Researcher: How does a small protein grip a surface where oily side chains lie among charged and polar groups that water already satisfies? Our target is a DUF6957 family protein from Pseudomonas, possibly a single domain of it, and our minibinder has 78 residues.

Target: MAAKTFPGKAFCVVKQWILIDLTVTPVEREKLTSLGLLPMTLFAHEIVLDSKGRFQSGMWVRSNFGKSFTEDYMFETKSTVYLLWGSGLRKEASIGAAFSMKAA

Starting binder: SEEEKKLFKKAYYDFLFKFYLRADKNDIDLEDLKLFIKFEKFAKKKFNKIFKSKNLKKKISDEEFQKIIEEFKKELKQ

Predicted starting complex, target first:
């Protein structure tokens, strides 16, 4: 499904994920929209598989701004389609807070 | 003071947002952890240099951000 929808793009299966809706101003929203971006990011505590081998299994990941979120499990950024495995959380945060998230 | 800390944090996050958008426009993949770590260190250093006078309301133009991104790219090649 993901490879057919996003041909040639890297995909990354993640667990223990948090999909973050960014609290943005109207100006920030317009800037994101003009670049084809959503006010959304992803944080996941565990990478299950990365199609390009960029990440080791078990590592955490913090995505860039999303470009699309489809079918409730395919979160696309410029470089990657994240496949949200299992259950996760949906939260709201400021841009600063979202981009400061790290696992130890 | 607490007010100064809030202003600094707000200015830094605004700087980061704009810098992240500029990085995206220049195809810098910040989802690469090694690159993100370098980028974040560079951004903090640059922010501190630009705002050393503590004028936290200083505006940085798109052209200035592009020059800063080009500088980061040069550091990556070294």
């Amino acid at each position: 499904m993901a490879a057919k929808t996003f041909p040639g793009k890297a995909f990354c299966v993640v667990k223990q994920w948090i999909l973050i809706d960014l609290t943005v101003t109207p100006v920030e929203r317009e800037k994101l929209t003009s670049l084809g971006l959503l006010p959304m990011t992803l944080f996941a505590h565990e990478i299950v598989l990365d199609s390009k081998g960029r990440f080791q299994s078990g590592m955490w990941v913090r995505s860039n701004f999303g470009k699309s979120f489809t079918e409730d499990y395919m979160f696309e950024t410029k470089s990657t389609v994240y496949l949200l495995w299992g259950s996760g959380l949906r939260k709201e945060a400021s841009i600063g807070a979202a981009f400061s998230m790290k696992a130890a | 003071s607490e007010e100064e800390k809030k202003l600094f944090k707000k200015a830094y996050y605004d700087f980061l947002f704009k810098f992240y958008l500029r990085a995206d426009k220049n195809d810098i993949d910040l989802e690469d952890l090694k690159l993100f770590i370098k980028f974040e260190k560079f951004a903090k250093k640059k922010f501190n240099k630009i705002f050393k006078s503590k004028n936290l309301k200083k505006k940085i133009s798109d052209e200035e951000f592009q020059k800063i991104i080009e500088e980061f790219k040069k550091e990556l090649k070294q």

Modeller: Every structure and outcome here is computed, and none is measured. The starting binder has no reliable placement on the target. It is our first baseline, meaning the best design so far, which each mutant builds on and is compared with.

Researcher: The binder mutations F17Y and D27Y would impair recognition of the target. True?

Modeller: True, predicted recognition is impaired. They add a hydroxyl in helix 1 and replace a loop charge with a ring. Neither design docks convincingly, so contacts offer no explanation.

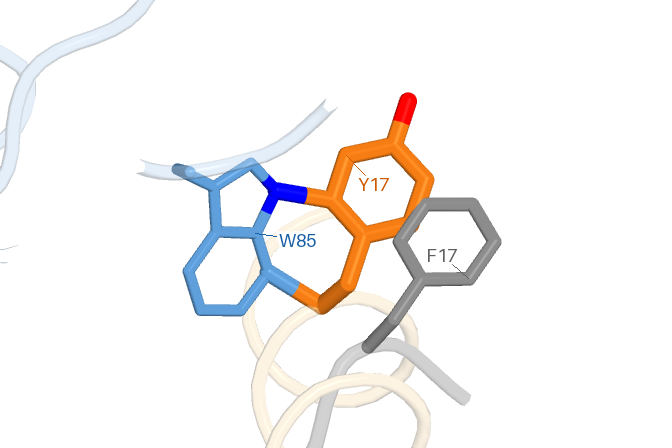
F17Y near target W85, with the old binder laid onto the new pose, the old side chain gray, the new one orange and target residues blue. Each close-up shows one of several predicted models, with close polar atoms joined by dashes; the description keeps to bonds found in a majority of the models.

Researcher: With D24Q and E31D, would the binder hold on more firmly?

Modeller: Yes, more firmly in the prediction, and this becomes the baseline. A defined pose emerges. Q24, in helix 1, rests against target L37 and K78 and hydrogen-bonds to N64 and, through backbone, to K78. The loop's D31 hydrogen-bonds to target T77, S79, T80, Y82 and the N64 backbone. A short carboxylate plausibly suits that cluster of hydroxyls, though the mutations share the credit.

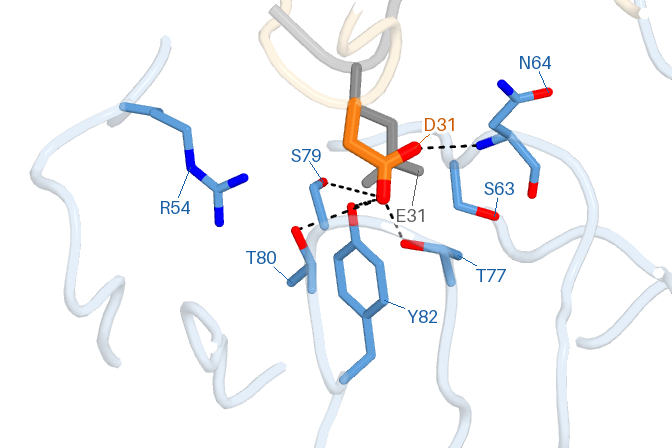
E31D among target residues including N64, T77, S79, T80 and Y82.

Researcher: Does E40V retain, exceed or fall short of the baseline's binding?

Modeller: It is predicted to fall far short, with no dependable pose. E40, in helix 2, only grazes target F99, which hardly explains this. Losing the charge may matter, or valine may suit the helix poorly.

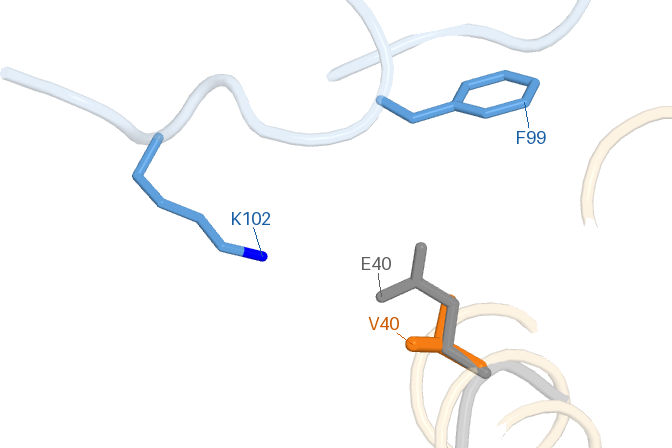
E40V near target F99 and K102, with the mutant laid onto the earlier design's pose.

Researcher: Is it true that F36Q would weaken recognition?

Modeller: No, predicted recognition improves, so we keep it. In helix 2, phenylalanine leans on target R62, whereas glutamine hydrogen-bonds to both its side chain and its backbone. An amide can donate and accept, which probably suits this spot. Binder L33 also gains contact with target W60, while Y20 leaves target F65 and D31 leaves target S63.

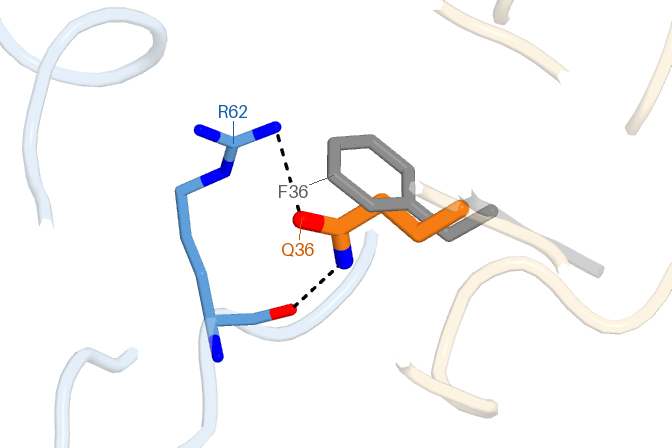
F36Q beside target R62.

Researcher: Would L16Y with Q36E tighten the grip?

Modeller: No, the modelled grip loosens. Position 16, in helix 1, touches target F99 either way. E36 trades glutamine's hydrogen bonds for a salt bridge with target R62. Binder Y20 loses its own bond to R62 while settling against target N64 and F65. This pair alone cannot tell us which mutation is responsible.

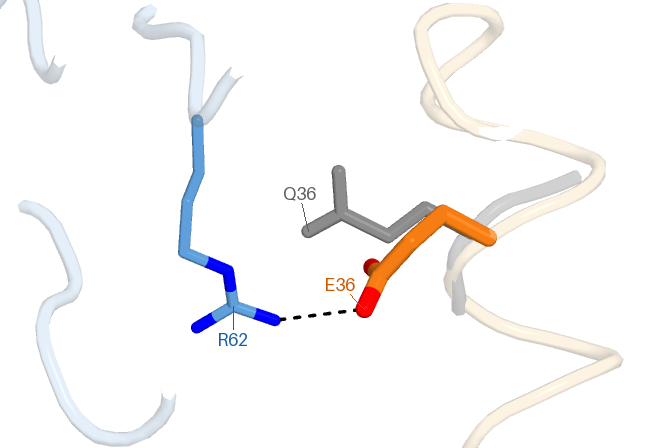
Q36E beside target R62.

Researcher: How does D32S compare with the baseline?

Modeller: Its predicted binding falls short. The loop aspartate brushes target R54 and F55, and serine brushes only F55. Perhaps a negative charge near that arginine helps, but such faint contacts settle little.

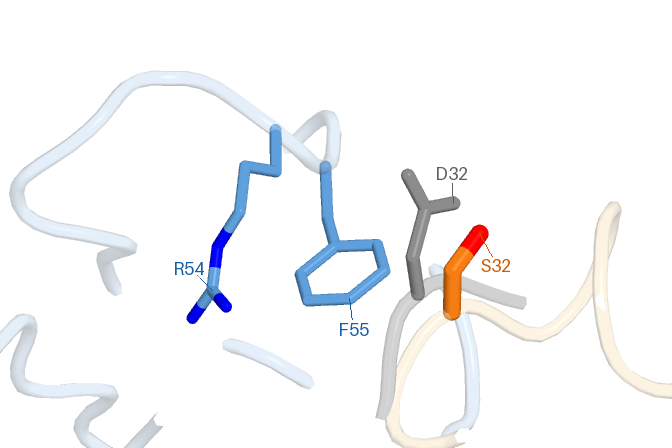
D32S near target R54 and F55.

Researcher: Suppose I say D31L impairs recognition. True?

Modeller: True, and the predicted loss is large, leaving no trustworthy pose. Aspartate hydrogen-bonds to target T77, S79, Y82 and the N64 backbone. Leucine is similar in shape, but its side chain can make none of those bonds.

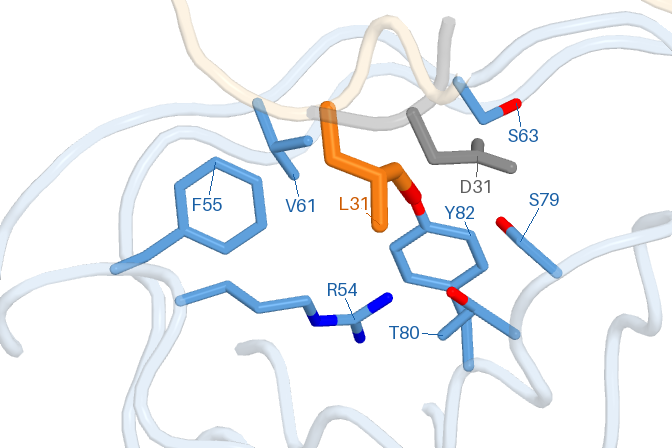
D31L with target residues including S79, T80 and Y82.

Researcher: Would Q24L give a firmer hold?

Modeller: No, the computed hold is about the same, and Q24 stays. Leucine gives up the contact with target L37 and the hydrogen bond to N64, but lies against N64 and K78 and keeps the backbone bond to K78. The amide seems dispensable.

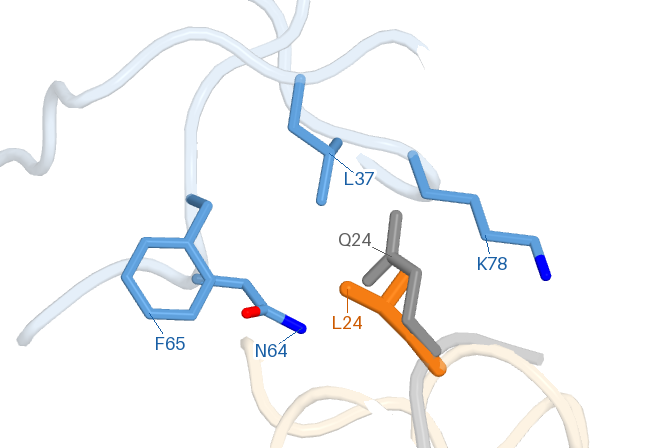
Q24L among target L37, N64, F65 and K78.

Researcher: Where do D31S and D32N together stand against the baseline?

Modeller: Far below it in predicted binding, with no credible placement. The loop loses two negative charges. Serine is probably too short to reproduce D31's network around target T77, S79 and Y82, but D32N may contribute too.

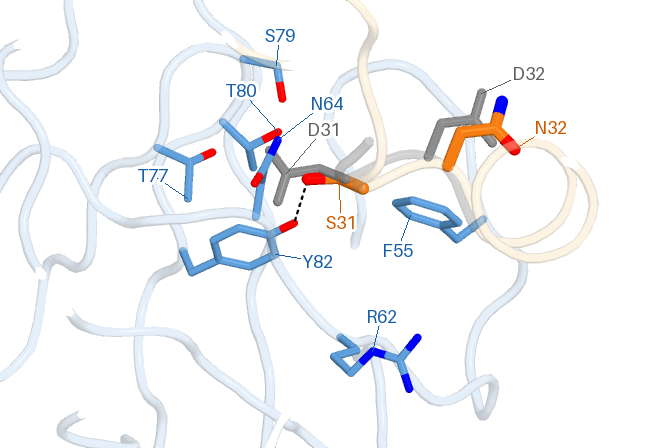
D31S and D32N with target residues including F55, N64, T77, S79 and Y82.

Researcher: K18H would harm recognition. True or false?

Modeller: True, according to the prediction. K18, in helix 1, sits near the like charge of target K31, while histidine touches that lysine and hydrogen-bonds to it. That looks favorable locally, but binder Y20 loses its bond to target R62 and moves against F65, which may outweigh the gain.

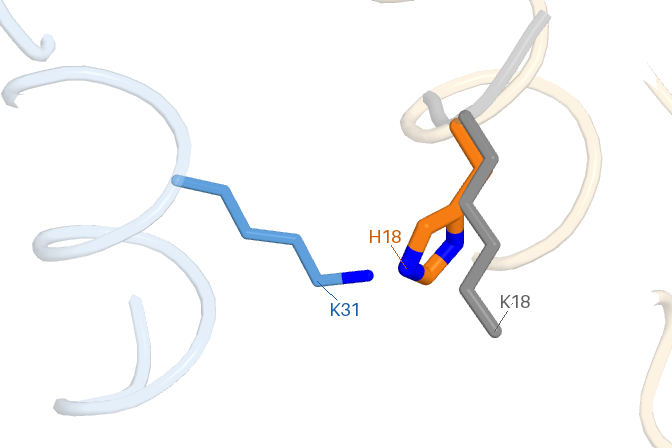
K18H beside target K31.

Researcher: With K25F, would the binder cling more tightly?

Modeller: No, about as tightly in the model, so we keep lysine. Both side chains reach from helix 1 to target L35. Binder N26 gains a backbone bond to target K78, and Y20 and L30 gain packing, but D27's salt bridge and Q24's packing with K78 disappear. These shifts may cancel.

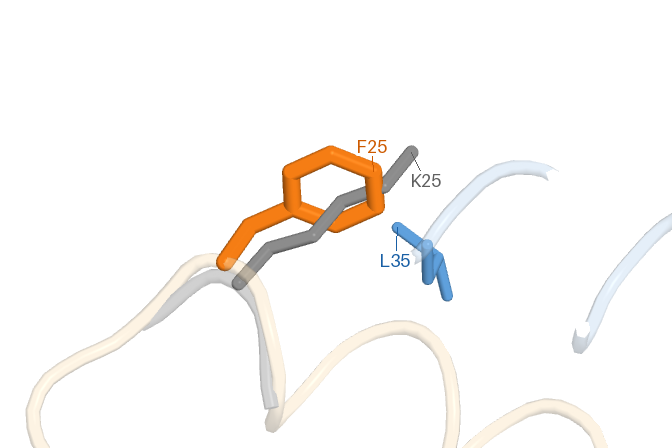
K25F beside target L35.

Researcher: Does Q36E alone match, beat or trail the baseline?

Modeller: It trails by a wide predicted margin. A salt bridge again replaces glutamine's bonds to target R62, binder Y20 loses its bond to R62, and Y13 leaves target F99. Glutamate cannot donate to a backbone carbonyl, which may be the problem. This mutation could account for the earlier loss alongside L16Y.

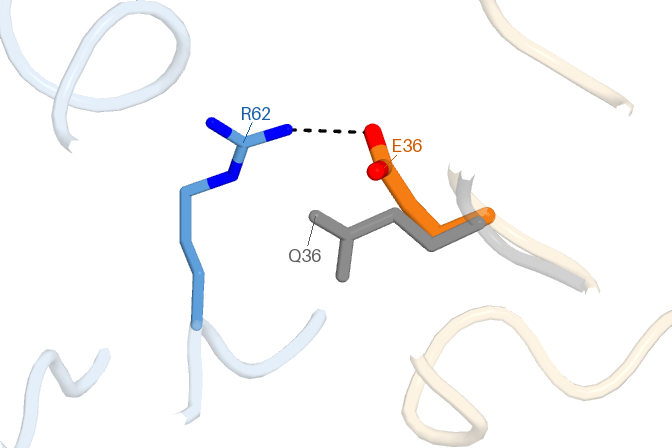
Q36E beside target R62.

Researcher: Is recognition impaired by D31V?

Modeller: Yes, severely in the prediction. Valine abandons aspartate's hydrogen bonds and touches target F55 instead. Binder D29 comes up against target S79, evidently a poor replacement.

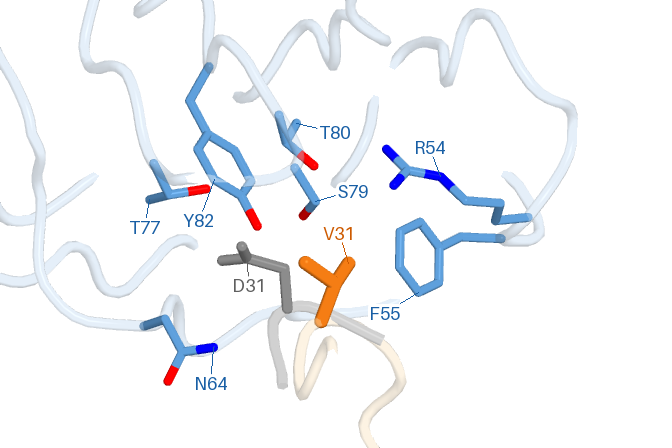
D31V with target residues including F55, N64, T77, S79 and Y82.

Researcher: Would K18N make the hold firmer?

Modeller: Yes, the predicted hold is firmer, and we carry it forward. Asparagine replaces the repulsion from target K31 with a hydrogen bond. Histidine makes such a bond too, so the difference may be that the smaller amide fits without disturbing other contacts.

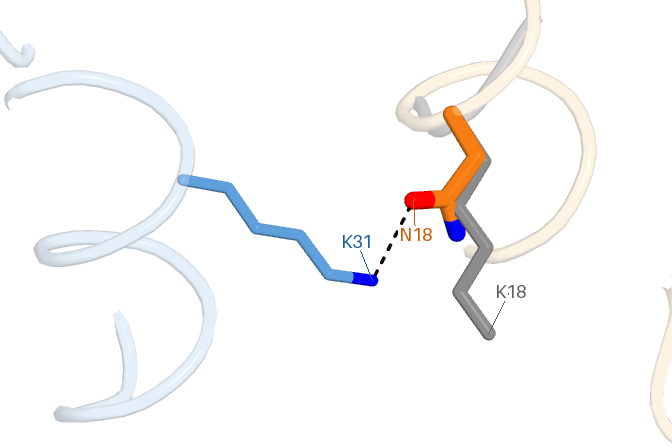
K18N beside target K31.

Researcher: Does L33I retain the baseline's binding, exceed it or fall short?

Modeller: It is predicted to retain it, and the baseline stands. Both isomers reach from helix 2 to target F55 and W60, whose rings seem indifferent to where the side chain branches.

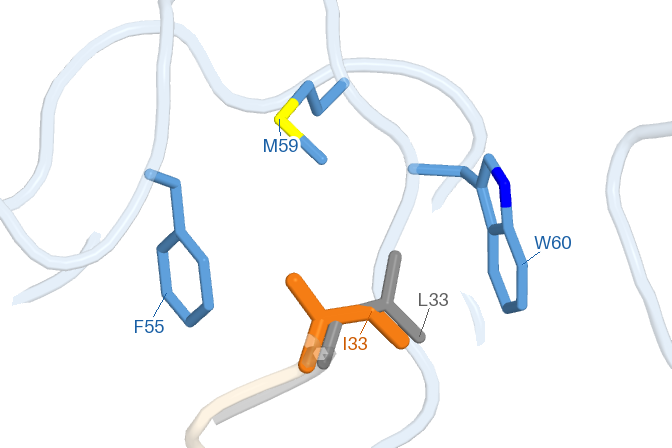
L33I near target F55, M59 and W60.

Researcher: D31W would damage recognition. True?

Modeller: True, the computed damage is large. Tryptophan lies against target R54 and F55 in place of aspartate's polar network, probably too bulky for that niche. Binder Y13 also loses target F99 and S100, and Q24 loses its packing with target K78, although Y20 gains F65.

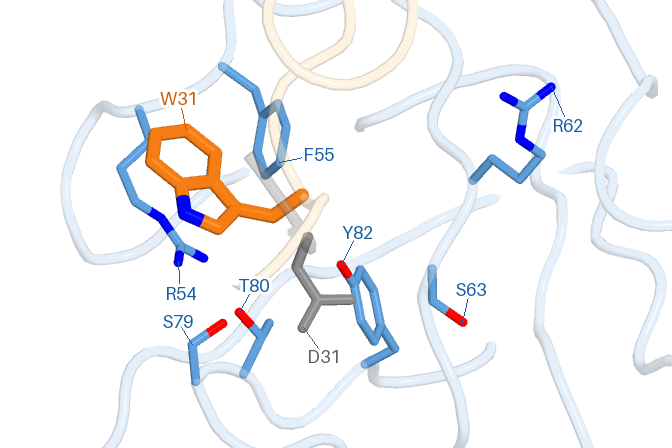
D31W with target residues including R54, F55, S79 and Y82.

Researcher: Given Y20K and L33K, would the binder hold more firmly?

Modeller: Yes, in the prediction, and both join the baseline. K33 keeps leucine's contacts with target F55 and W60 and adds a hydrogen bond to the W60 backbone, as a long carbon chain with a polar tip can. K20, in helix 1, still touches target F99, though its charge lies near R62. Binder F17 gains target F99 and L30 gains target N64, while Y13 loses its bond to target S100. Neither mutation can be credited separately.

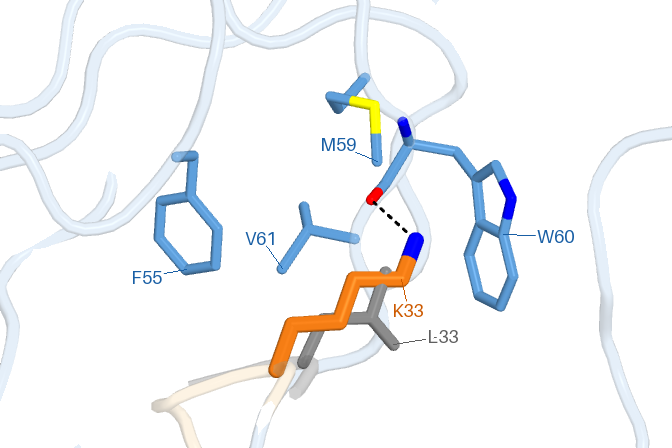
L33K near target F55, M59, W60 and V61.

Researcher: Which design comes out best overall?

Modeller: That one, carrying K18N, Y20K, D24Q, E31D, L33K and F36Q. Its interface is confidently modelled, and its predicted binding far exceeds the start's.

Final binder: SEEEKKLFKKAYYDFLFNFKLRAQKNDIDLDDKKLQIKFEKFAKKKFNKIFKSKNLKKKISDEEFQKIIEEFKKELKQ

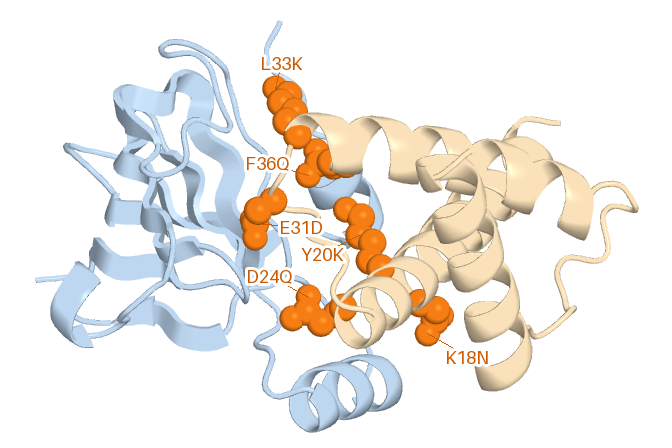
The whole final complex, with the target pale blue, the binder pale orange and side chains that differ from the start as orange spheres.

Researcher: So what does this target want from a binder?

Modeller: The predictions favor an oily helix face beside a precise polar anchor. Binder Y13, L16, F17 and K20 cover target F99, while F17 and L21 meet target F65. The anchor is aspartate at binder position 31, bonded to target N64, T77, S79 and Y82. Around it, binder D27, D29 and E40 pair with target K78, R54 and R62, respectively.

They also favor neutral amides at binder positions 18 and 36, facing target K31 and R62, and a side chain at 33 that can lie along target F55 and W60. Positions 24 and 25 tolerate the hydrophobic replacements tried. They argue against hydrophobic residues at 31, histidine at 18, serine at 32, valine at 40 and glutamate at 36, where an inviting salt bridge does worse than the amide's hydrogen bonds.